User: The target is a TIGR03792 family protein from the Terrabacteria group.

Target sequence: MQGYTYTKGEHYPVEHLVFKVAPEDVEHYLAVDHEIWTLKEAYAPGFDHIPFLYKEVWVNDNKPGEIHFIFVWESIESWRKIDDKEYQAKLIKEFDEKFGRPYEFIRCVQNEENFGVHRVSRFERI

Starting minibinder: MFTRAMAQAFAQLIRQLRRELGAGAEITLEQFRSSDFLADYSEEERQDLVEFFEIYRRVLEESRR

This is the structural model for those sequences.
């Protein structure tokens, strides 16, 4: 019998952002996203650990070039430290310079102040 | 309240303004503040975006060293 973990009673903020790029630029976009956004937020100044439990990147097979970012943050407090304006401005500059191609921010799906959604449970096979 | 979603909206506005003003043009605070793109934001959100613009310009200036 394959094992699993099941955690309940969680309260982890979930962030969901949607972008659009030219379909031919998706692989380049994802590589630069990993280098600039994922790694620099995973190892952000002011933390001794990675402040999100997960970051997943999804592509929409029915809308080529549509990219979804899903974060499960350890807490709102940690997310607010990442949300530092100067740090965000620095990462935006670095990303836009390195990516060097057109792209659009489409929406924030949890379009509510203070997130509005959180993870309550997770079932995961081992 | 300013969020990273608003930071991404800001970045898109900057890219749009650069296309309209020509590559390499320096965007002024007046050009940013008067942009039609800000019409979709509340007064509080617009003020937060203006504050972020000033931070972003400082980041750009510091990187030229």
């Amino acid at each position: 019998m394959q094992g699993y973990t099941y955690t309940k009673g969680e309260h982890y903020p979930v962030e969901h952002l949607v972008f659009k790029v030219a379909p031919e630029d998706v692989e380049h976009y994802l590589a630069v996203d990993h280098e600039i956004w994922t790694l620099k937020e995973a190892y952000a100044p002011g933390f001794d650990h990675i402040p999100f439990l997960y970051k997943e990147v999804w592509v929409n097979d029915n809308k080529p070039g549509e990219i979804h970012f899903i974060f499960v943050w350890e807490s709102i407090e940690s997310w607010r430290k990442i949300d530092d304006k100067e740090y965000q401005a620095k990462l935006i500059k670095e990303f836009d310079e390195k990516f060097g191609r057109p792209y659009e921010f489409i929406r924030c799906v949890q379009n509510e102040e203070n997130f509005g959604v959180h993870r309550v449970s997770r079932f995961e096979r081992i | 309240m300013f969020t990273r979603a608003m930071a991404q909206a800001f970045a898109q506005l900057i890219r749009q303004l650069r296309r309209e003003l020509g590559a390499g043009a320096e965007i002024t605070l007046e050009q940013f503040r008067s942009s039609d793109f800000l019409a979709d934001y509340s007064e509080e959100e617009r003020q937060d975006l203006v504050e972020f613009f000033e931070i972003y310009r400082r980041v750009l200036e510091e990187s030229r060293r």

Model: Every structure and binding effect here is computed rather than measured.

User: Would R4K+Q8F+F10T, in the binder's first helix, be a predicted gain or loss for binding?

Model: A gain, and this becomes the working design. Q8 touched target F19 and F105; F8 adds L17, W37 and I92, plausibly filling a hydrophobic pocket better. K4 keeps the arginine's salt bridges to target E15 and E41, while position 10 makes no steady contact either way. No single mutation can take the credit.

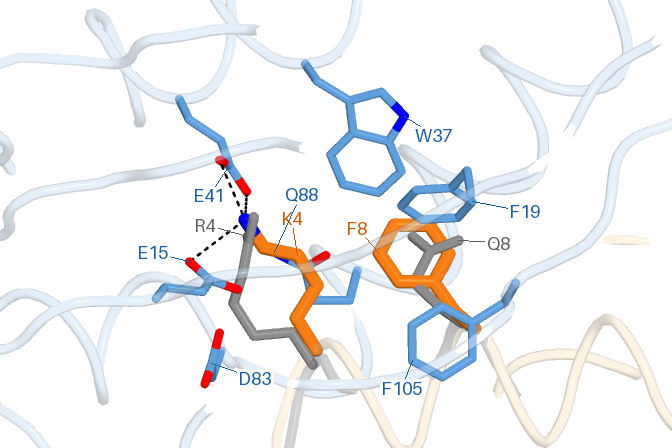
R4K and Q8F, old side chains gray and new ones orange, with target residues including E15, W37, E41 and F105 in blue. Throughout, dashed lines are the polar contacts of just the one model drawn; the description keeps to bonds found in a majority of the models.

User: In which direction does A5I push predicted binding?

Model: Downward. Like alanine, this first-helix isoleucine touches target F105 and C108, and it also reaches E112. But binder F8 loses target L17, and binder Q12 stops packing against F105, suggesting that the bulk nudges the helix out of place.

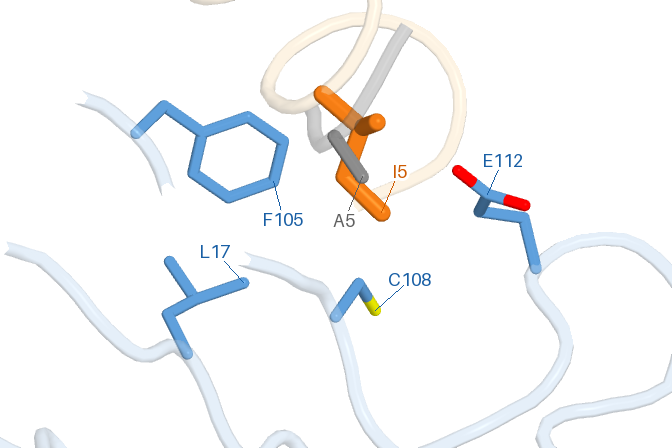
A5I with target L17, F105, C108 and E112.

User: Which should bind more tightly, E51R+Y56Q+S63D or the working design?

Model: The working design, by far; the variant has no reliable modelled pose. In the third helix, E51 formed a salt bridge with target K85, Y56 lay against A89 and I92, and S63 touched K93. Placing arginine beside a lysine and removing an aromatic ring could both hurt.

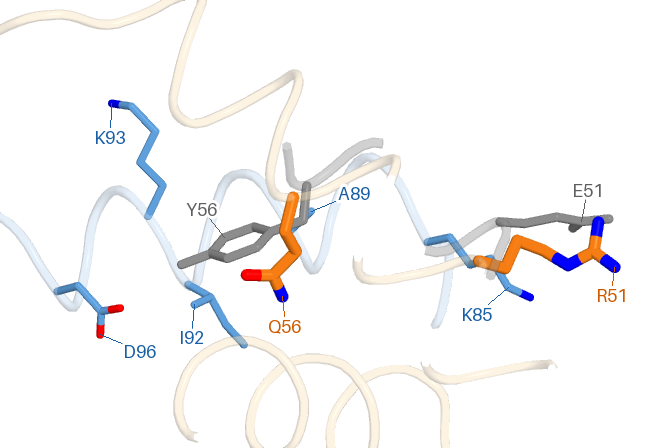
Y56Q and E51R with target K85, A89, I92 and K93.

User: Is F8Y+F52E+L60E a predicted gain or loss?

Model: A large loss, with no dependable placement on the target. F8 occupied the hydrophobic pocket, while third-helix F52 covered target K85, Q88 and A89, and L60 touched K93. Burying a hydroxyl or trading nonpolar packing for charges may be costly, though these effects cannot be separated.

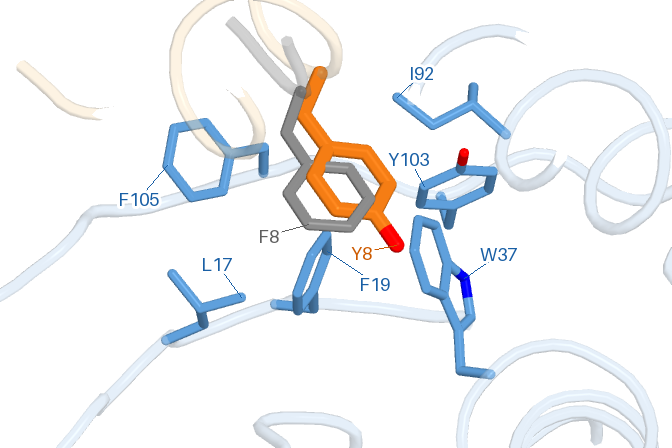
F8Y with target L17, F19, W37, I92 and F105.

User: Which way does T3H+F8I move predicted binding?

Model: Down. Near the start of the first helix, T3 only grazed target D83; H3 makes a backbone hydrogen bond to it and touches K85. I8 keeps most pocket contacts but loses target L17, and may fill the space less well than a ring.

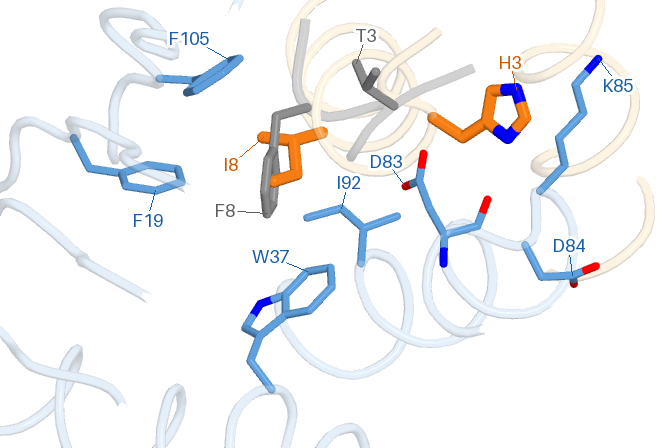
F8I and T3H with target F19, W37, D83, K85 and F105.

User: Between R15W and the working design, which is predicted to bind more tightly?

Model: The working design. R15, farther along the first helix, forms a salt bridge with target D96 and rests against Y103. Tryptophan hydrogen-bonds to D96 and shifts to target G100, R101 and P102, which apparently fails to replace the charge pairing and the Y103 contact.

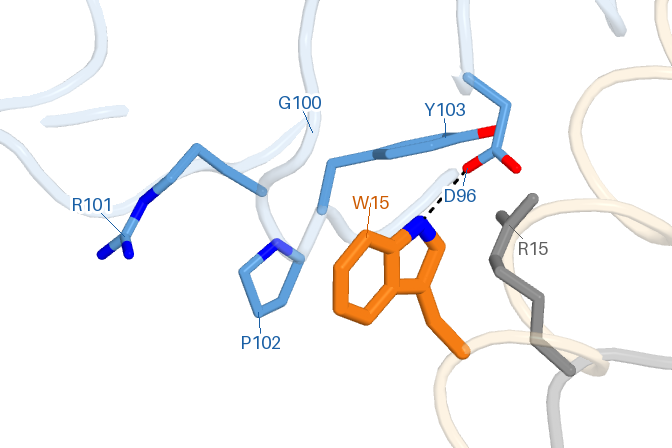
R15W with target D96, G100, R101, P102 and Y103.

User: Would A5Y+A7N be a gain or a loss in the predictions?

Model: A loss. Y5 reaches only the same target residues as alanine, F105 and C108. Nearby, A7 brushed target Q88 and I92, whereas N7 hydrogen-bonds to D83. Binder E51 loses its salt bridge to target K85, so the larger side chains may disturb the fit more widely.

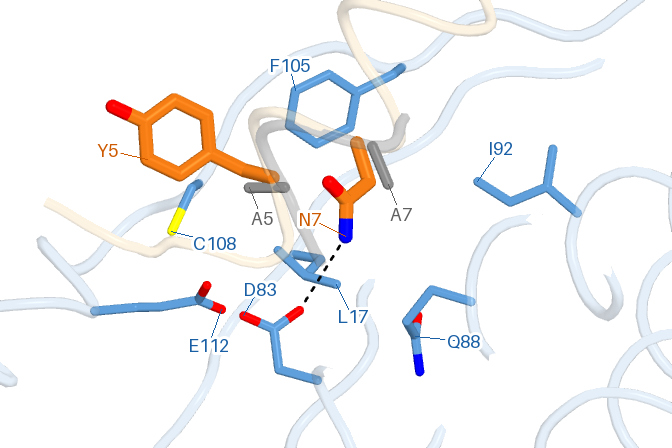
A5Y and A7N with target D83, Q88, F105 and C108.

User: Where does A5V+E45A send predicted binding?

Model: Downward. Position 45, in the third helix, has no steady target contact before or after. V5 still touches target F105 and C108, but binder F8 and Q12 lose the same contacts as with A5I, again suggesting crowding.

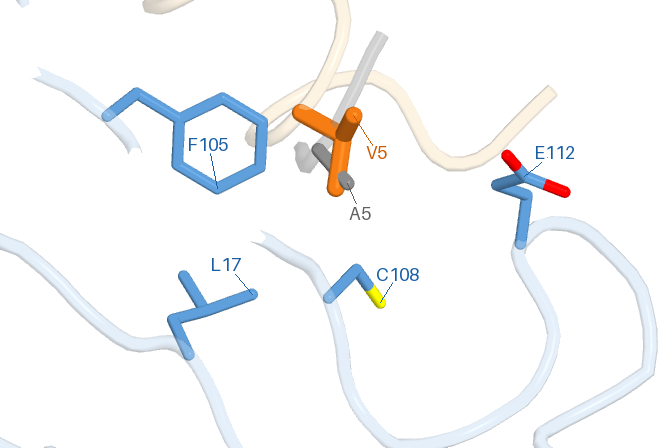
A5V with target L17, F105, C108 and E112.

User: Compare T3A with the working design: which should bind more tightly?

Model: T3A, which is carried forward. Where threonine hardly met target D83, alanine makes a backbone hydrogen bond to it and packs against D83, K85 and Q88. Binder M6 also reaches K85. A small, helix-friendly residue probably lets this end settle closer.

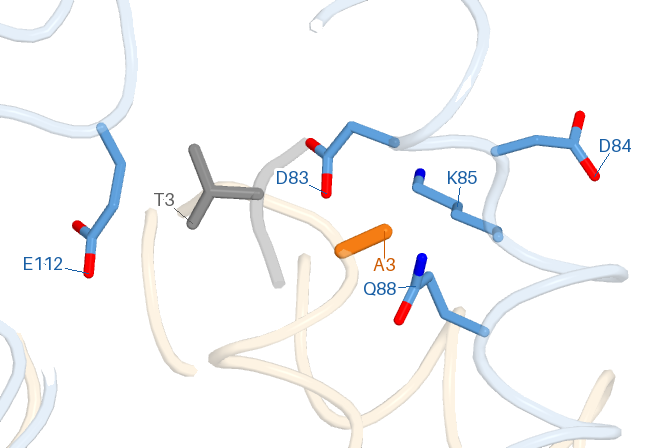
T3A with target D83, K85 and Q88.

User: Does R15A+E51V come out as a predicted gain or loss?

Model: A large loss, and no trustworthy pose emerges. Neither replacement can keep the old salt bridges, from R15 to target D96 and from E51 to target K85. Alanine also lacks the side chain that lay against target Y103. Removing anchors from both helices is a likely cause.

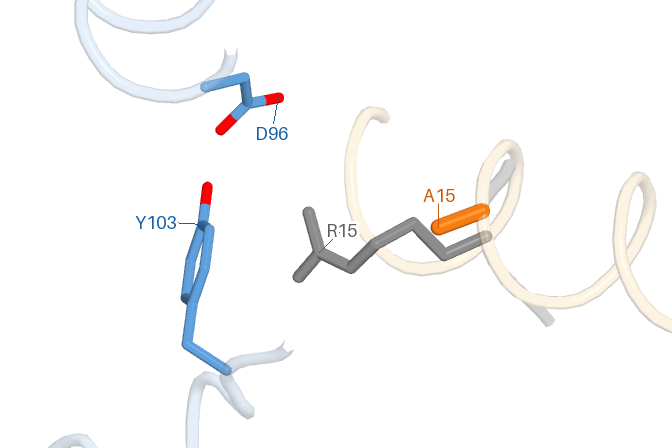
R15A with target D96 and Y103.

User: In which direction does A5E+A11G+F52W push predicted binding?

Model: Sharply downward, leaving the pose uncertain. A5 touched target F105, A11 touched I92, and F52 covered K85, Q88 and A89. A charge against an aromatic surface, a glycine loosening the first helix and an oversized ring are all possible causes.

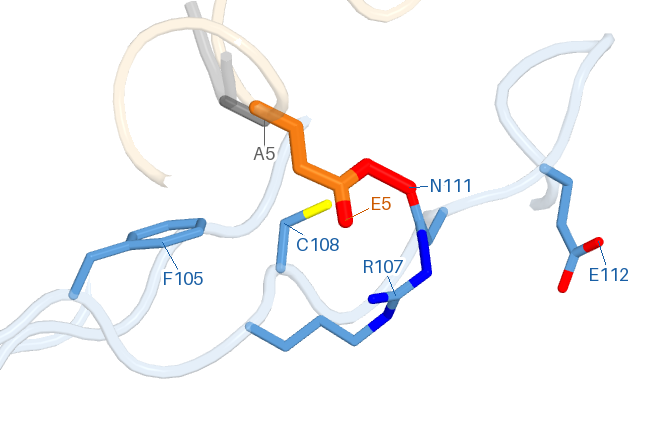
A5E with target F105, C108 and E112.

User: Which has the tighter predicted binding, A7V+R15L+E62N or the working design?

Model: The working design, by a wide margin. V7 keeps alanine's contacts with target Q88 and I92, and third-helix N62 removes a negative charge near target E86. However, L15 makes no steady contact, giving up target D96 and Y103, which probably outweighs any relief from repulsion.

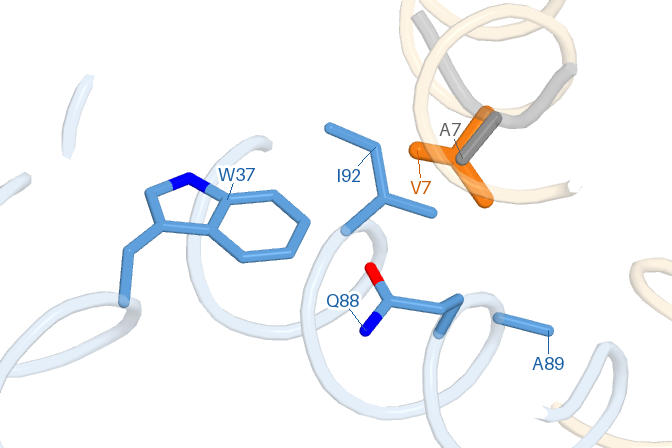
A7V with target W37, Q88, A89 and I92.

User: Is A5I+F8I+L60Q expected to be a gain or a loss?

Model: A loss. I5 adds target L17 and C108, and Q60 touches K93 as leucine did. But I8 retains only target F19 and F105, losing W37, I92 and Y103. Extra bulk at position 5 seems a poor substitute for a filled pocket.

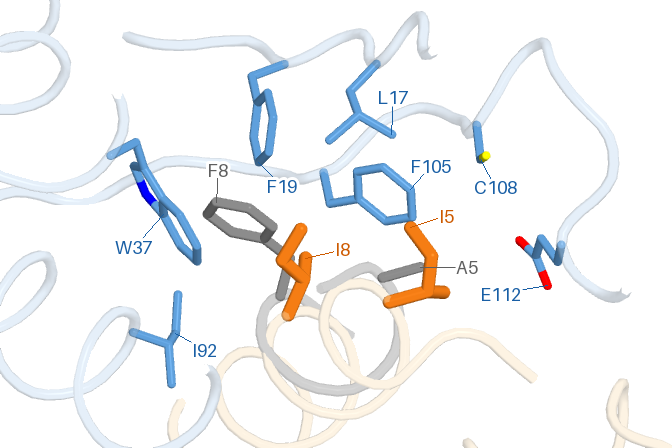
F8I and A5I with target L17, F19, W37, I92 and F105.

User: Which way does A3V+S63A shift predicted binding?

Model: Down. V3 preserves alanine's contacts with target D83, K85 and Q88, and A63 touches K93 just as serine did. The contacts do not explain this result.

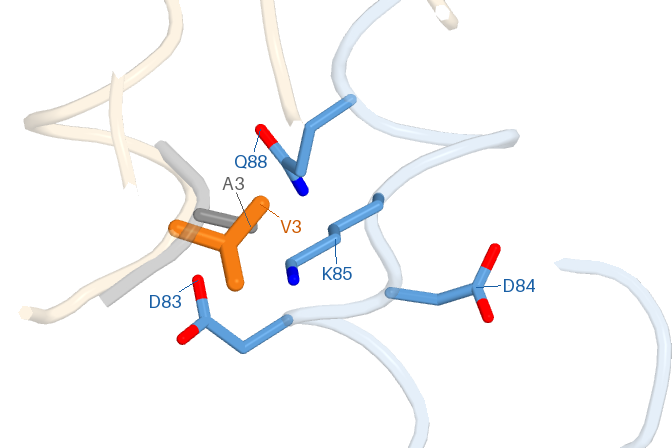
A3V with target D83, K85 and Q88.

User: Does F2S+A11S or the working design bind more tightly in the predictions?

Model: F2S+A11S, which becomes the working design. In the binder's opening loop, S2 keeps phenylalanine's contact with target W79 but drops C108. S11 still packs against target I92, and its hydroxyl adds a hydrogen bond to D96. That bond may help, though the two mutations are not tested apart.

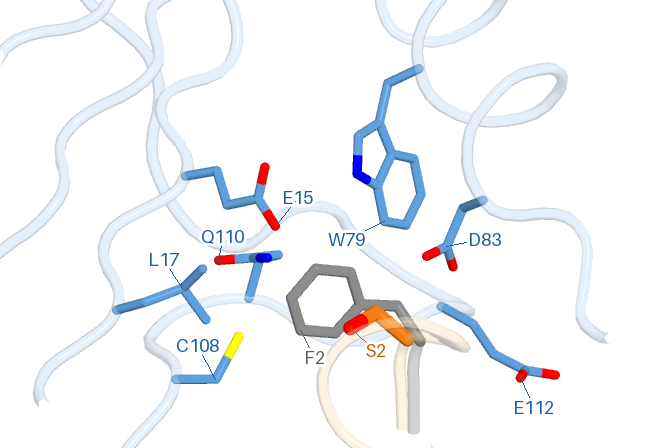
F2S with target W79 and C108.

User: Would R15L+F52M+L60F be a predicted gain or loss?

Model: A large loss. L15 gives up arginine's packing on target Y103 and the hydrogen bond to its backbone. M52 keeps target K85 but loses A89, while F60 touches K93 as before. New hydrogen bonds from binder Y56 to target D96 and binder S63 to target K93 apparently cannot compensate.

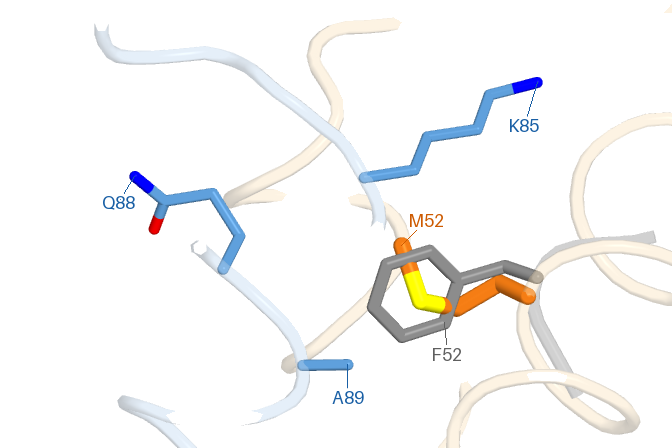
F52M with target K85, Q88 and A89.

User: In which direction does K4V+Q12F move predicted binding?

Model: Downward. V4 keeps target W37, Q88 and the backbone hydrogen bond to D83, but loses the salt bridges to E15 and E41. F12, midway along the first helix, still touches target E104 but loses glutamine's packing on F105 and the hydrogen bond to its backbone. Both sites seem better suited to polar side chains.

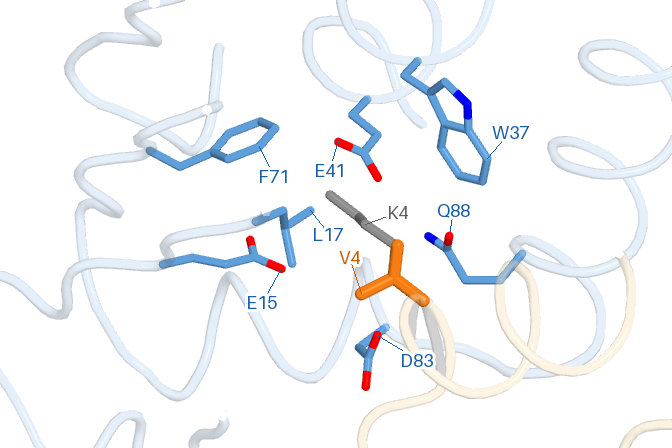
K4V with target E15, W37, E41, D83 and Q88.

User: Which design comes out best overall?

Model: The one combining F2S+T3A+R4K+Q8F+F10T+A11S. It has a confidently modelled interface and is predicted to bind far better than the starting design.

Its sequence is: MSAKAMAFATSQLIRQLRRELGAGAEITLEQFRSSDFLADYSEEERQDLVEFFEIYRRVLEESRR

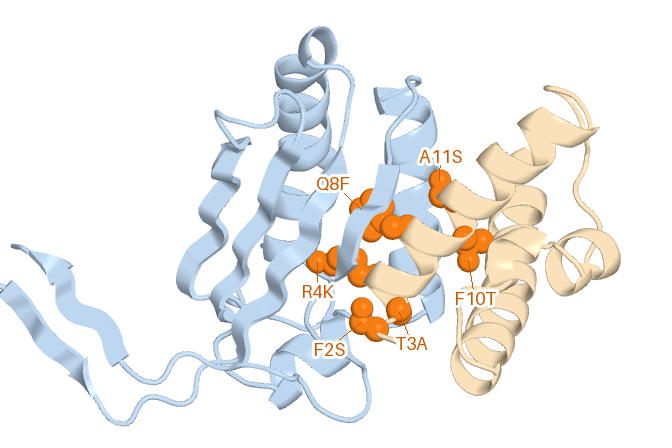
The final complex, with the target pale blue, the binder pale orange and side chains that differ from the start as orange spheres.

User: What does this target want from a binder?

Model: The predictions favor a closely seated first helix, with phenylalanine at position 8 among target F19, W37, I92, Y103 and F105. They favor alanine at positions 3 and 5, lysine at 4 facing target E15 and E41, and a small hydrogen-bonding residue at 11 near target D96. Binder Q12 and R15 supply long polar side chains that reach the backbone of target F105 and Y103, respectively.

On the third helix, they favor keeping E51 opposite target K85, with F52, I55, Y56, V59 and L60 packed along the target's K85 to K93 stretch. Evidence here is less direct, since these positions were changed only in combinations or left untested.

They argue against bulk at position 5, replacing R15, swapping F8 for isoleucine, and removing the charges that pair with target E15, E41 and K85.